The target is a homing endonuclease LAGLIDADG domain-containing protein from Flavobacteriaceae.

Target sequence: MPTKNYQLVPFTVPEHLVYYFCKKLGTDVEVLNADSSCTALVISKHTFYGQKIYSTLGKATYHKTPKTNFYLKISNDLRTNYPSYPDGRYVNYTVDKETYYFVERHLQQLLKTELMSFVGGAVFAHHNLKGTKKGITHKAITQFMMQNHIPLTETSFENLRKLHYRTKKSGKAIVIK

Starting minibinder sequence: MTAKELKKVLEEKLKDNSFDAILYAAQLIFEYYENSDEKDLTPEDAEELFKILQKKNDEIHKEFLEKFKSN

Predicted starting complex, target first:
Amino acid sequence: MPTKNYQLVPFTVPEHLVYYFCKKLGTDVEVLNADSSCTALVISKHTFYGQKIYSTLGKATYHKTPKTNFYLKISNDLRTNYPSYPDGRYVNYTVDKETYYFVERHLQQLLKTELMSFVGGAVFAHHNLKGTKKGITHKAITQFMMQNHIPLTETSFENLRKLHYRTKKSGKAIVIK
Amino acid sequence: MTAKELKKVLEEKLKDNSFDAILYAAQLIFEYYENSDEKDLTPEDAEELFKILQKKNDEIHKEFLEKFKSN
Repeated sequence: MPTKNYQLVPFTVPEHLVYYFCKKLGTDVEVLNADSSCTALVISKHTFYGQKIYSTLGKATYHKTPKTNFYLKISNDLRTNYPSYPDGRYVNYTVDKETYYFVERHLQQLLKTELMSFVGGAVFAHHNLKGTKKGITHKAITQFMMQNHIPLTETSFENLRKLHYRTKKSGKAIVIK
Repeated sequence: MTAKELKKVLEEKLKDNSFDAILYAAQLIFEYYENSDEKDLTPEDAEELFKILQKKNDEIHKEFLEKFKSN
């Protein structure tokens, strides 16, 4: 029997982040197809972000682990000398909300820097031929999604379009005169 | 602001090895293009600005991706 000696602690991130990090991390991260229509990312508690989540785990109210797109894997085989640490054999865990936002924000920041660099490169290449056009930005975001194996769904495209737009407009240091 | 002045500002800003520095630099480039008053950027200048930004982005990404790998 493939009894797994671990618990998967669920949390949810925007779908585009899951695909982006699956592409970037390749074989350095575990990937699950827990649902035939969904890819799920699993990180180890032995990673920097895994340790951040692990150190702040709370007691869950769910009886059955929800299916989602992001999990922390923790060992059910915690050695006996760890009295204040979670033991996945006896308790279901949930991710602390503040830690969730910390992790998601850092994942988003990494994607954001590449998105802005990529779209900026495309705009530069075309702008020297005359003008920035809305069609060029749209095509650049689409190419970013294709390059990073992000499914071309309206939801993911709109999330990236909004992220790009807000990031472009959020800086108060952007006063070029 | 001329393309040369923009390059100097970008290079100075990118001495800081952080996400915020990359995002600020990207914002400066987009602001430059959206404010069409100055169009003295040559293809060589544009390529150089893109290379500077991409190189810094690659450096920061390499560091942060290690945070997802097991020790």

Every structure and binding outcome described here is a computational prediction, and none has been measured.

In the first trial, the L65H variant of the binder is predicted to lose much of its affinity. L65, on binder helix 3, rests against the target's F21, K24, L25 and L110, and with histidine there the complex cannot be modelled reliably. A polar ring is probably a poor substitute for leucine in such greasy surroundings. The starting design remains the parent sequence.

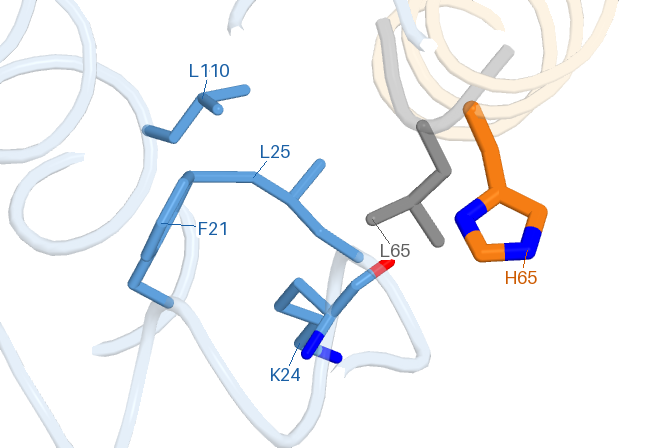
L65H near target F21, K24, L25 and L110, with the old side chain in gray, the new one in orange and target residues in blue. Throughout, dashed lines are the polar contacts of just the one model drawn; some don't hold up in repeat predictions, and the text doesn't count them.

The next trial looks at F50Q, and the predicted call is reduced binding. F50, also on helix 3, lies against target G121, whereas the glutamine variant has no dependable bound arrangement. Glycine leaves room on a helix surface for a broad ring to lie close, and a flexible amide presumably fills that space less well. The edit is dropped.

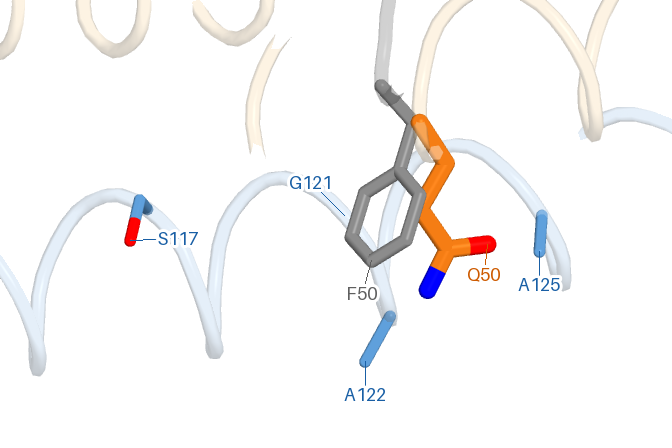
F50Q with target S117, G121, A122 and A125.

Here E34Q lowers predicted binding. E34, on binder helix 2, forms a salt bridge with target K168. Glutamine has nearly the same shape but no charge, and the variant's placement on the target becomes uncertain. That suggests the charge itself matters, and the parent sequence keeps its glutamate.

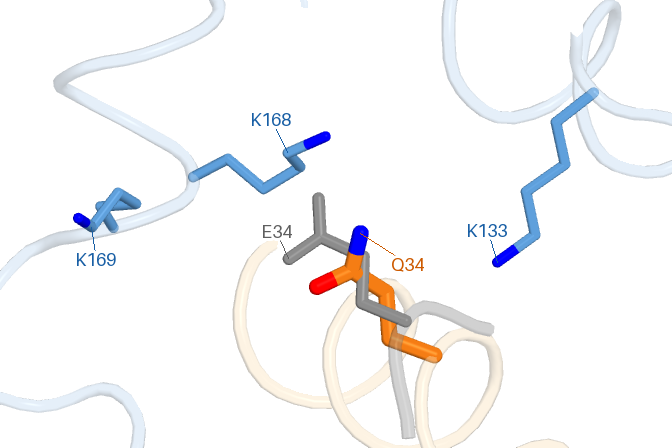
E34Q with target K133, K168 and K169.

With N57Y, the binder is expected to bind the target far less readily. N57, on helix 3, touches target T113 and hydrogen bonds to it. Tyrosine gives no trustworthy model of the complex, so there are no new contacts to explain the result. This particular side chain may be hard to accommodate in the current interface, and it is not kept.

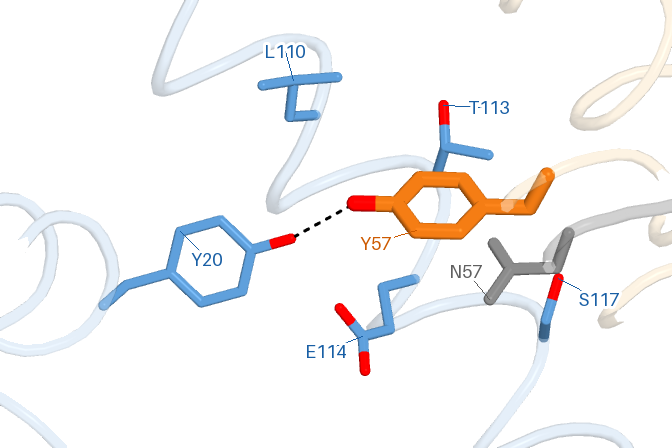
N57Y with target Y20, L110, T113, E114 and S117.

The F19L variant gains a great deal of predicted affinity. On helix 2, leucine meets the same target residues as phenylalanine did, Q109, L110 and T113, while binder F50 picks up a contact with target S117. The contacts alone hardly account for so large a gain, though a smaller hydrophobic side chain may let the helices settle together more comfortably. F19L is carried forward in the new parent sequence.

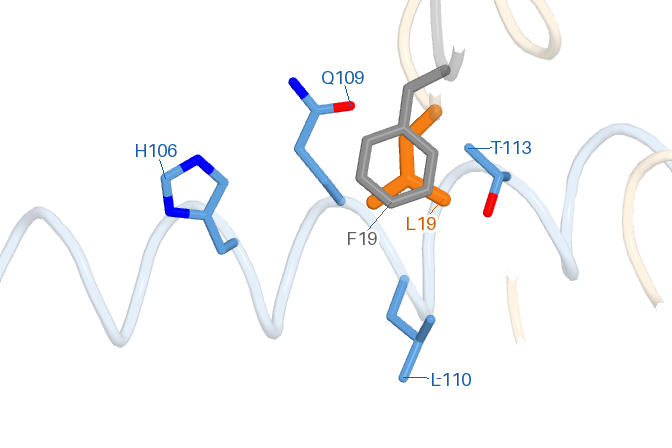
F19L with target H106, Q109, L110 and T113.

For A46S, the predicted call is sharply reduced binding. Serine at this helix 3 position still touches target F124, as alanine did, but the surrounding interface shifts. Binder F30 gains target M116 and loses F124, binder E47 loses A125, and binder F50 loses S117. A hydroxyl pressed against an aromatic ring may be enough to unsettle this nonpolar patch, so alanine stays.

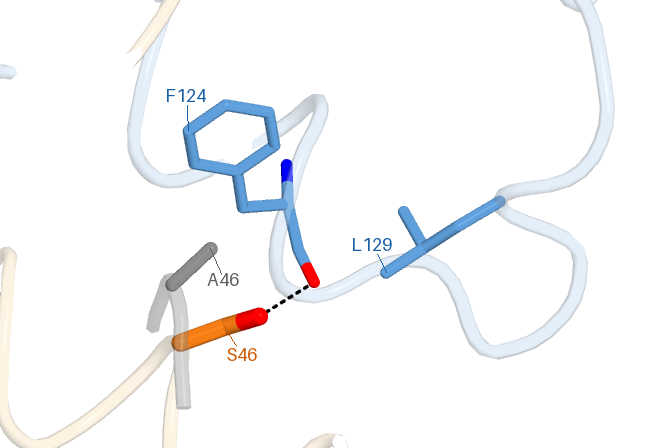
A46S with target F124 and L129, the old binder laid onto the new pose.

Here F30Q lowers predicted binding by a wide margin. F30, on helix 2, spans target G120, F124 and K168, and glutamine retains only K168. Binder Q27 also loses its hydrogen bond to the backbone of target T167, although binder L23 gains contact with M116. Losing both the ring's contacts and that hydrogen bond, with little in return, could explain the drop. The parent sequence is unchanged.

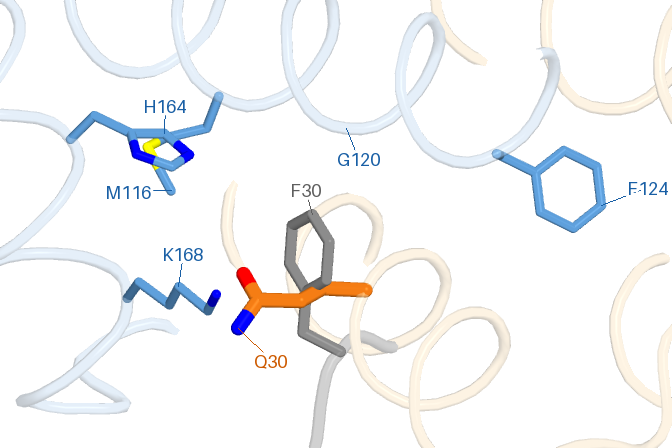
F30Q with target M116, G120, F124, H164 and K168.

With N57F, the binder is predicted to bind the target more readily. Phenylalanine gives up the asparagine's hydrogen bond to target T113, but still touches T113 and E114 and now reaches L110. Elsewhere, binder L23 and F30 gain target M116 and binder E31 gains I176, while L23 loses T113 and binder H61 loses its hydrogen bonds to T113 and the L110 backbone.

The added nonpolar contact seems to outweigh the lost hydrogen bonds. Tyrosine's very different result could come from its hydroxyl, but it was tried before F19L, so the comparison does not isolate that group. N57F joins F19L in the parent sequence.

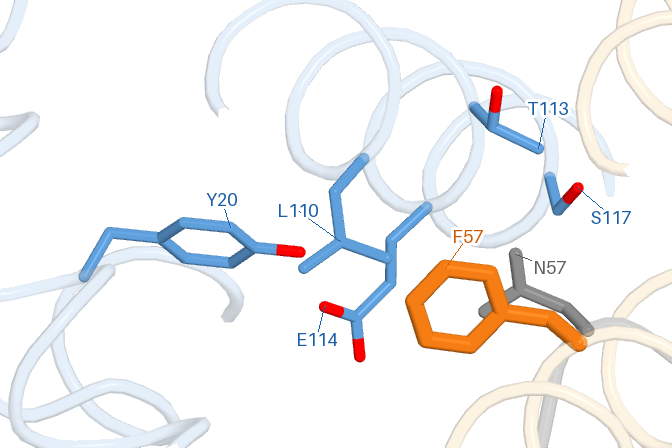
N57F with target Y20, L110, T113, E114 and S117.

The E44K variant keeps about the same predicted affinity. E44, on helix 3, hydrogen bonds to target H127, whereas lysine finds no lasting partner, and binder L19 also slips away from target T113. Since even a charge reversal is tolerated, that hydrogen bond probably contributes little. The edit is not adopted.

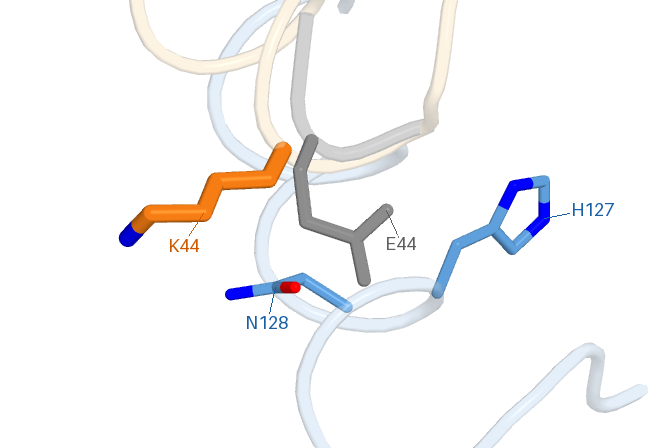
E44K with target H127 and N128.

The trial of E34A comes back with greatly reduced predicted binding. Alanine cannot form the salt bridge to target K168, and no convincing complex emerges. Both neutral replacements at this position have now fared worse than glutamate, which supports the idea that this part of the target wants a negative charge. E34 stays.

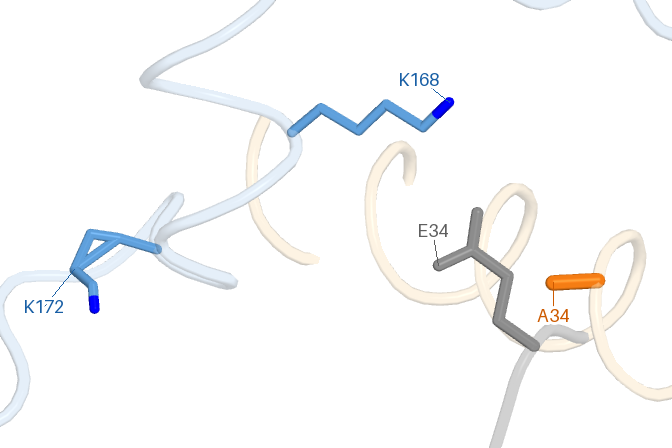
E34A with target K168 and K172.

Here Y24E keeps predicted binding roughly steady. Y24, on binder helix 2, leans against I174 in a loop near the end of the target chain, and glutamate makes no persistent contact with the target. The tyrosine's contact therefore looks dispensable, but removing it brings no advantage, and the parent sequence stands.

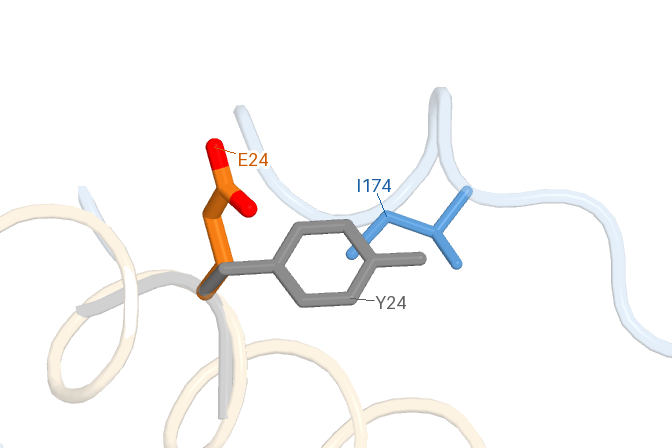
Y24E with target I174.

With K13I, the binder is expected to bind the target much as before. The position is on binder helix 1, and neither lysine nor isoleucine engages the target consistently. A hydrophobic side chain presumably has nothing to offer the interface from there, and the edit is left behind.

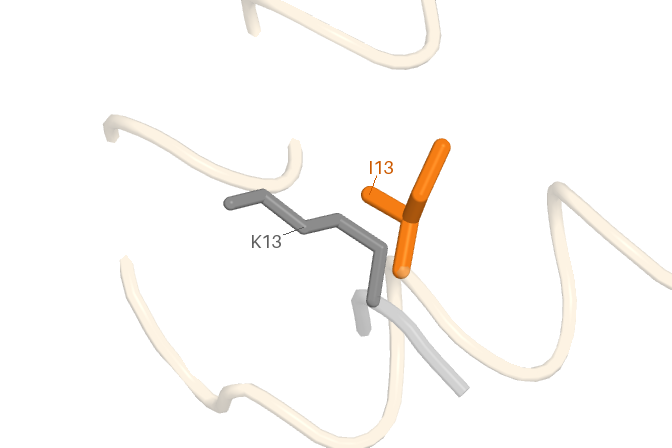
K13I, with no target residue close enough to be drawn.

The F50L variant suffers a large loss of predicted affinity. In the current parent sequence, F50 covers target S117, G120, G121 and F124, while the leucine version cannot be placed on the target with any certainty. Leucine is hydrophobic too, so greasiness alone seems insufficient. Taken with F50Q, this points to the size and flat shape of the ring, which is retained.

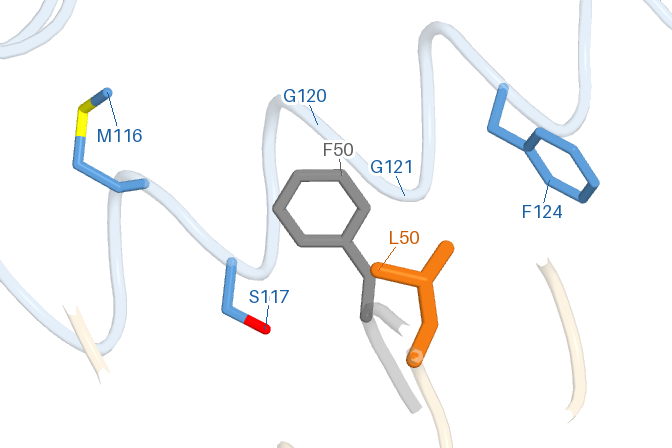
F50L with target M116, S117, G120, G121 and F124.

For F30D, the predicted call is essentially no change in binding. Aspartate loses the ring's contacts with target M116, G120 and F124 and keeps only K168, while binder E34 gains a salt bridge to target K172. A stronger attraction to these lysines may make up for the lost nonpolar contact in a way that neutral glutamine could not. F30Q was made before N57F, however, so the different parent sequence may also matter. F30 stays.

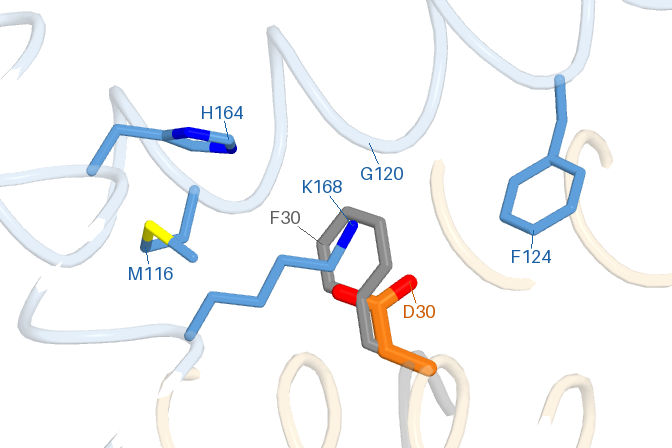
F30D with target M116, G120, F124, H164 and K168.

Here D20S leaves predicted binding about level. D20, on helix 2, hydrogen bonds to target Q109, which the shorter serine only grazes. The bond appears to add little, as is common for polar contacts that compete with water. The parent sequence keeps aspartate.

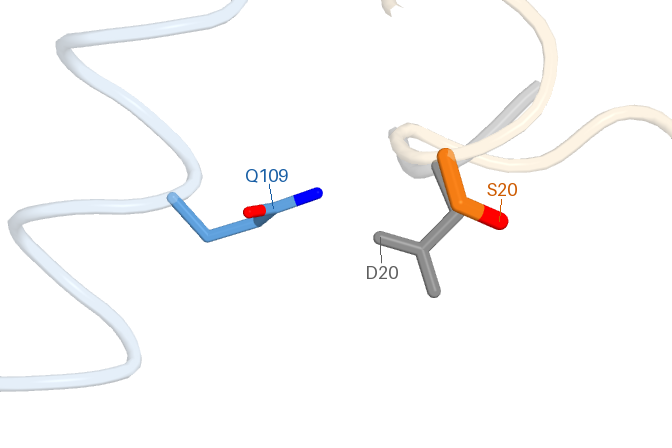
D20S with target Q109.

With Y24W, the modelled binder takes to the target about as readily as before. Tryptophan rests against target I174 just as tyrosine does, and binder L19 loses its contact with target T113. Neither a larger ring nor the earlier glutamate makes a clear difference, so this position seems permissive. The edit is not taken up.

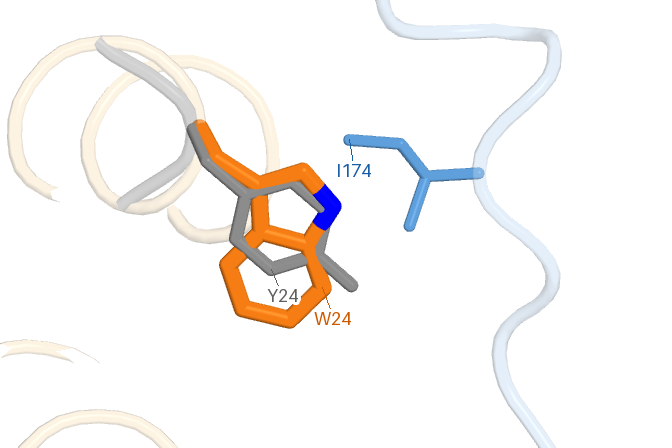
Y24W with target I174.

The best design overall carries F19L and N57F. It is predicted to bind far better than the starting design, and its interface is modelled with confidence.

Final sequence: MTAKELKKVLEEKLKDNSLDAILYAAQLIFEYYENSDEKDLTPEDAEELFKILQKKFDEIHKEFLEKFKSN

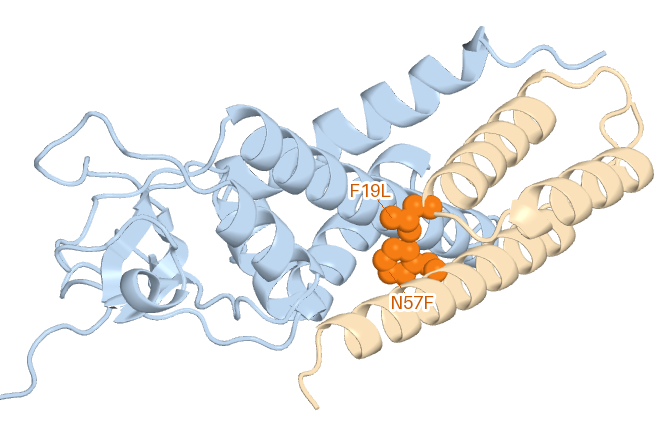
The whole final complex, with the target in pale blue, the binder in pale orange and the side chains that differ from the start as orange spheres.

For this target, the predictions favor a binder whose helices 2 and 3 lay well-fitted nonpolar side chains along the target helix from Q109 to F124. Around target L110 and T113, that means leucine in preference to phenylalanine at binder position 19, and phenylalanine in preference to asparagine at 57. Further along, they favor phenylalanine at binder position 50 over target G120 and G121, and alanine at 46 against F124. Leucine is preferred at binder position 65, near target L25, although that was tested only in the starting design.

The predictions also favor an acidic residue at binder position 34, facing target K168. Neighboring position 30 works with phenylalanine or, in the final background, with aspartate. Binder positions 13, 20, 24 and 44 tolerate the edits tried but gain nothing from them.

The changes to avoid, as far as the models show, are neutralizing E34, replacing F50 with glutamine or leucine, and putting serine at 46 or histidine at 65. Glutamine at 30 and tyrosine at 57 are also disfavored, each on the evidence of an earlier parent sequence.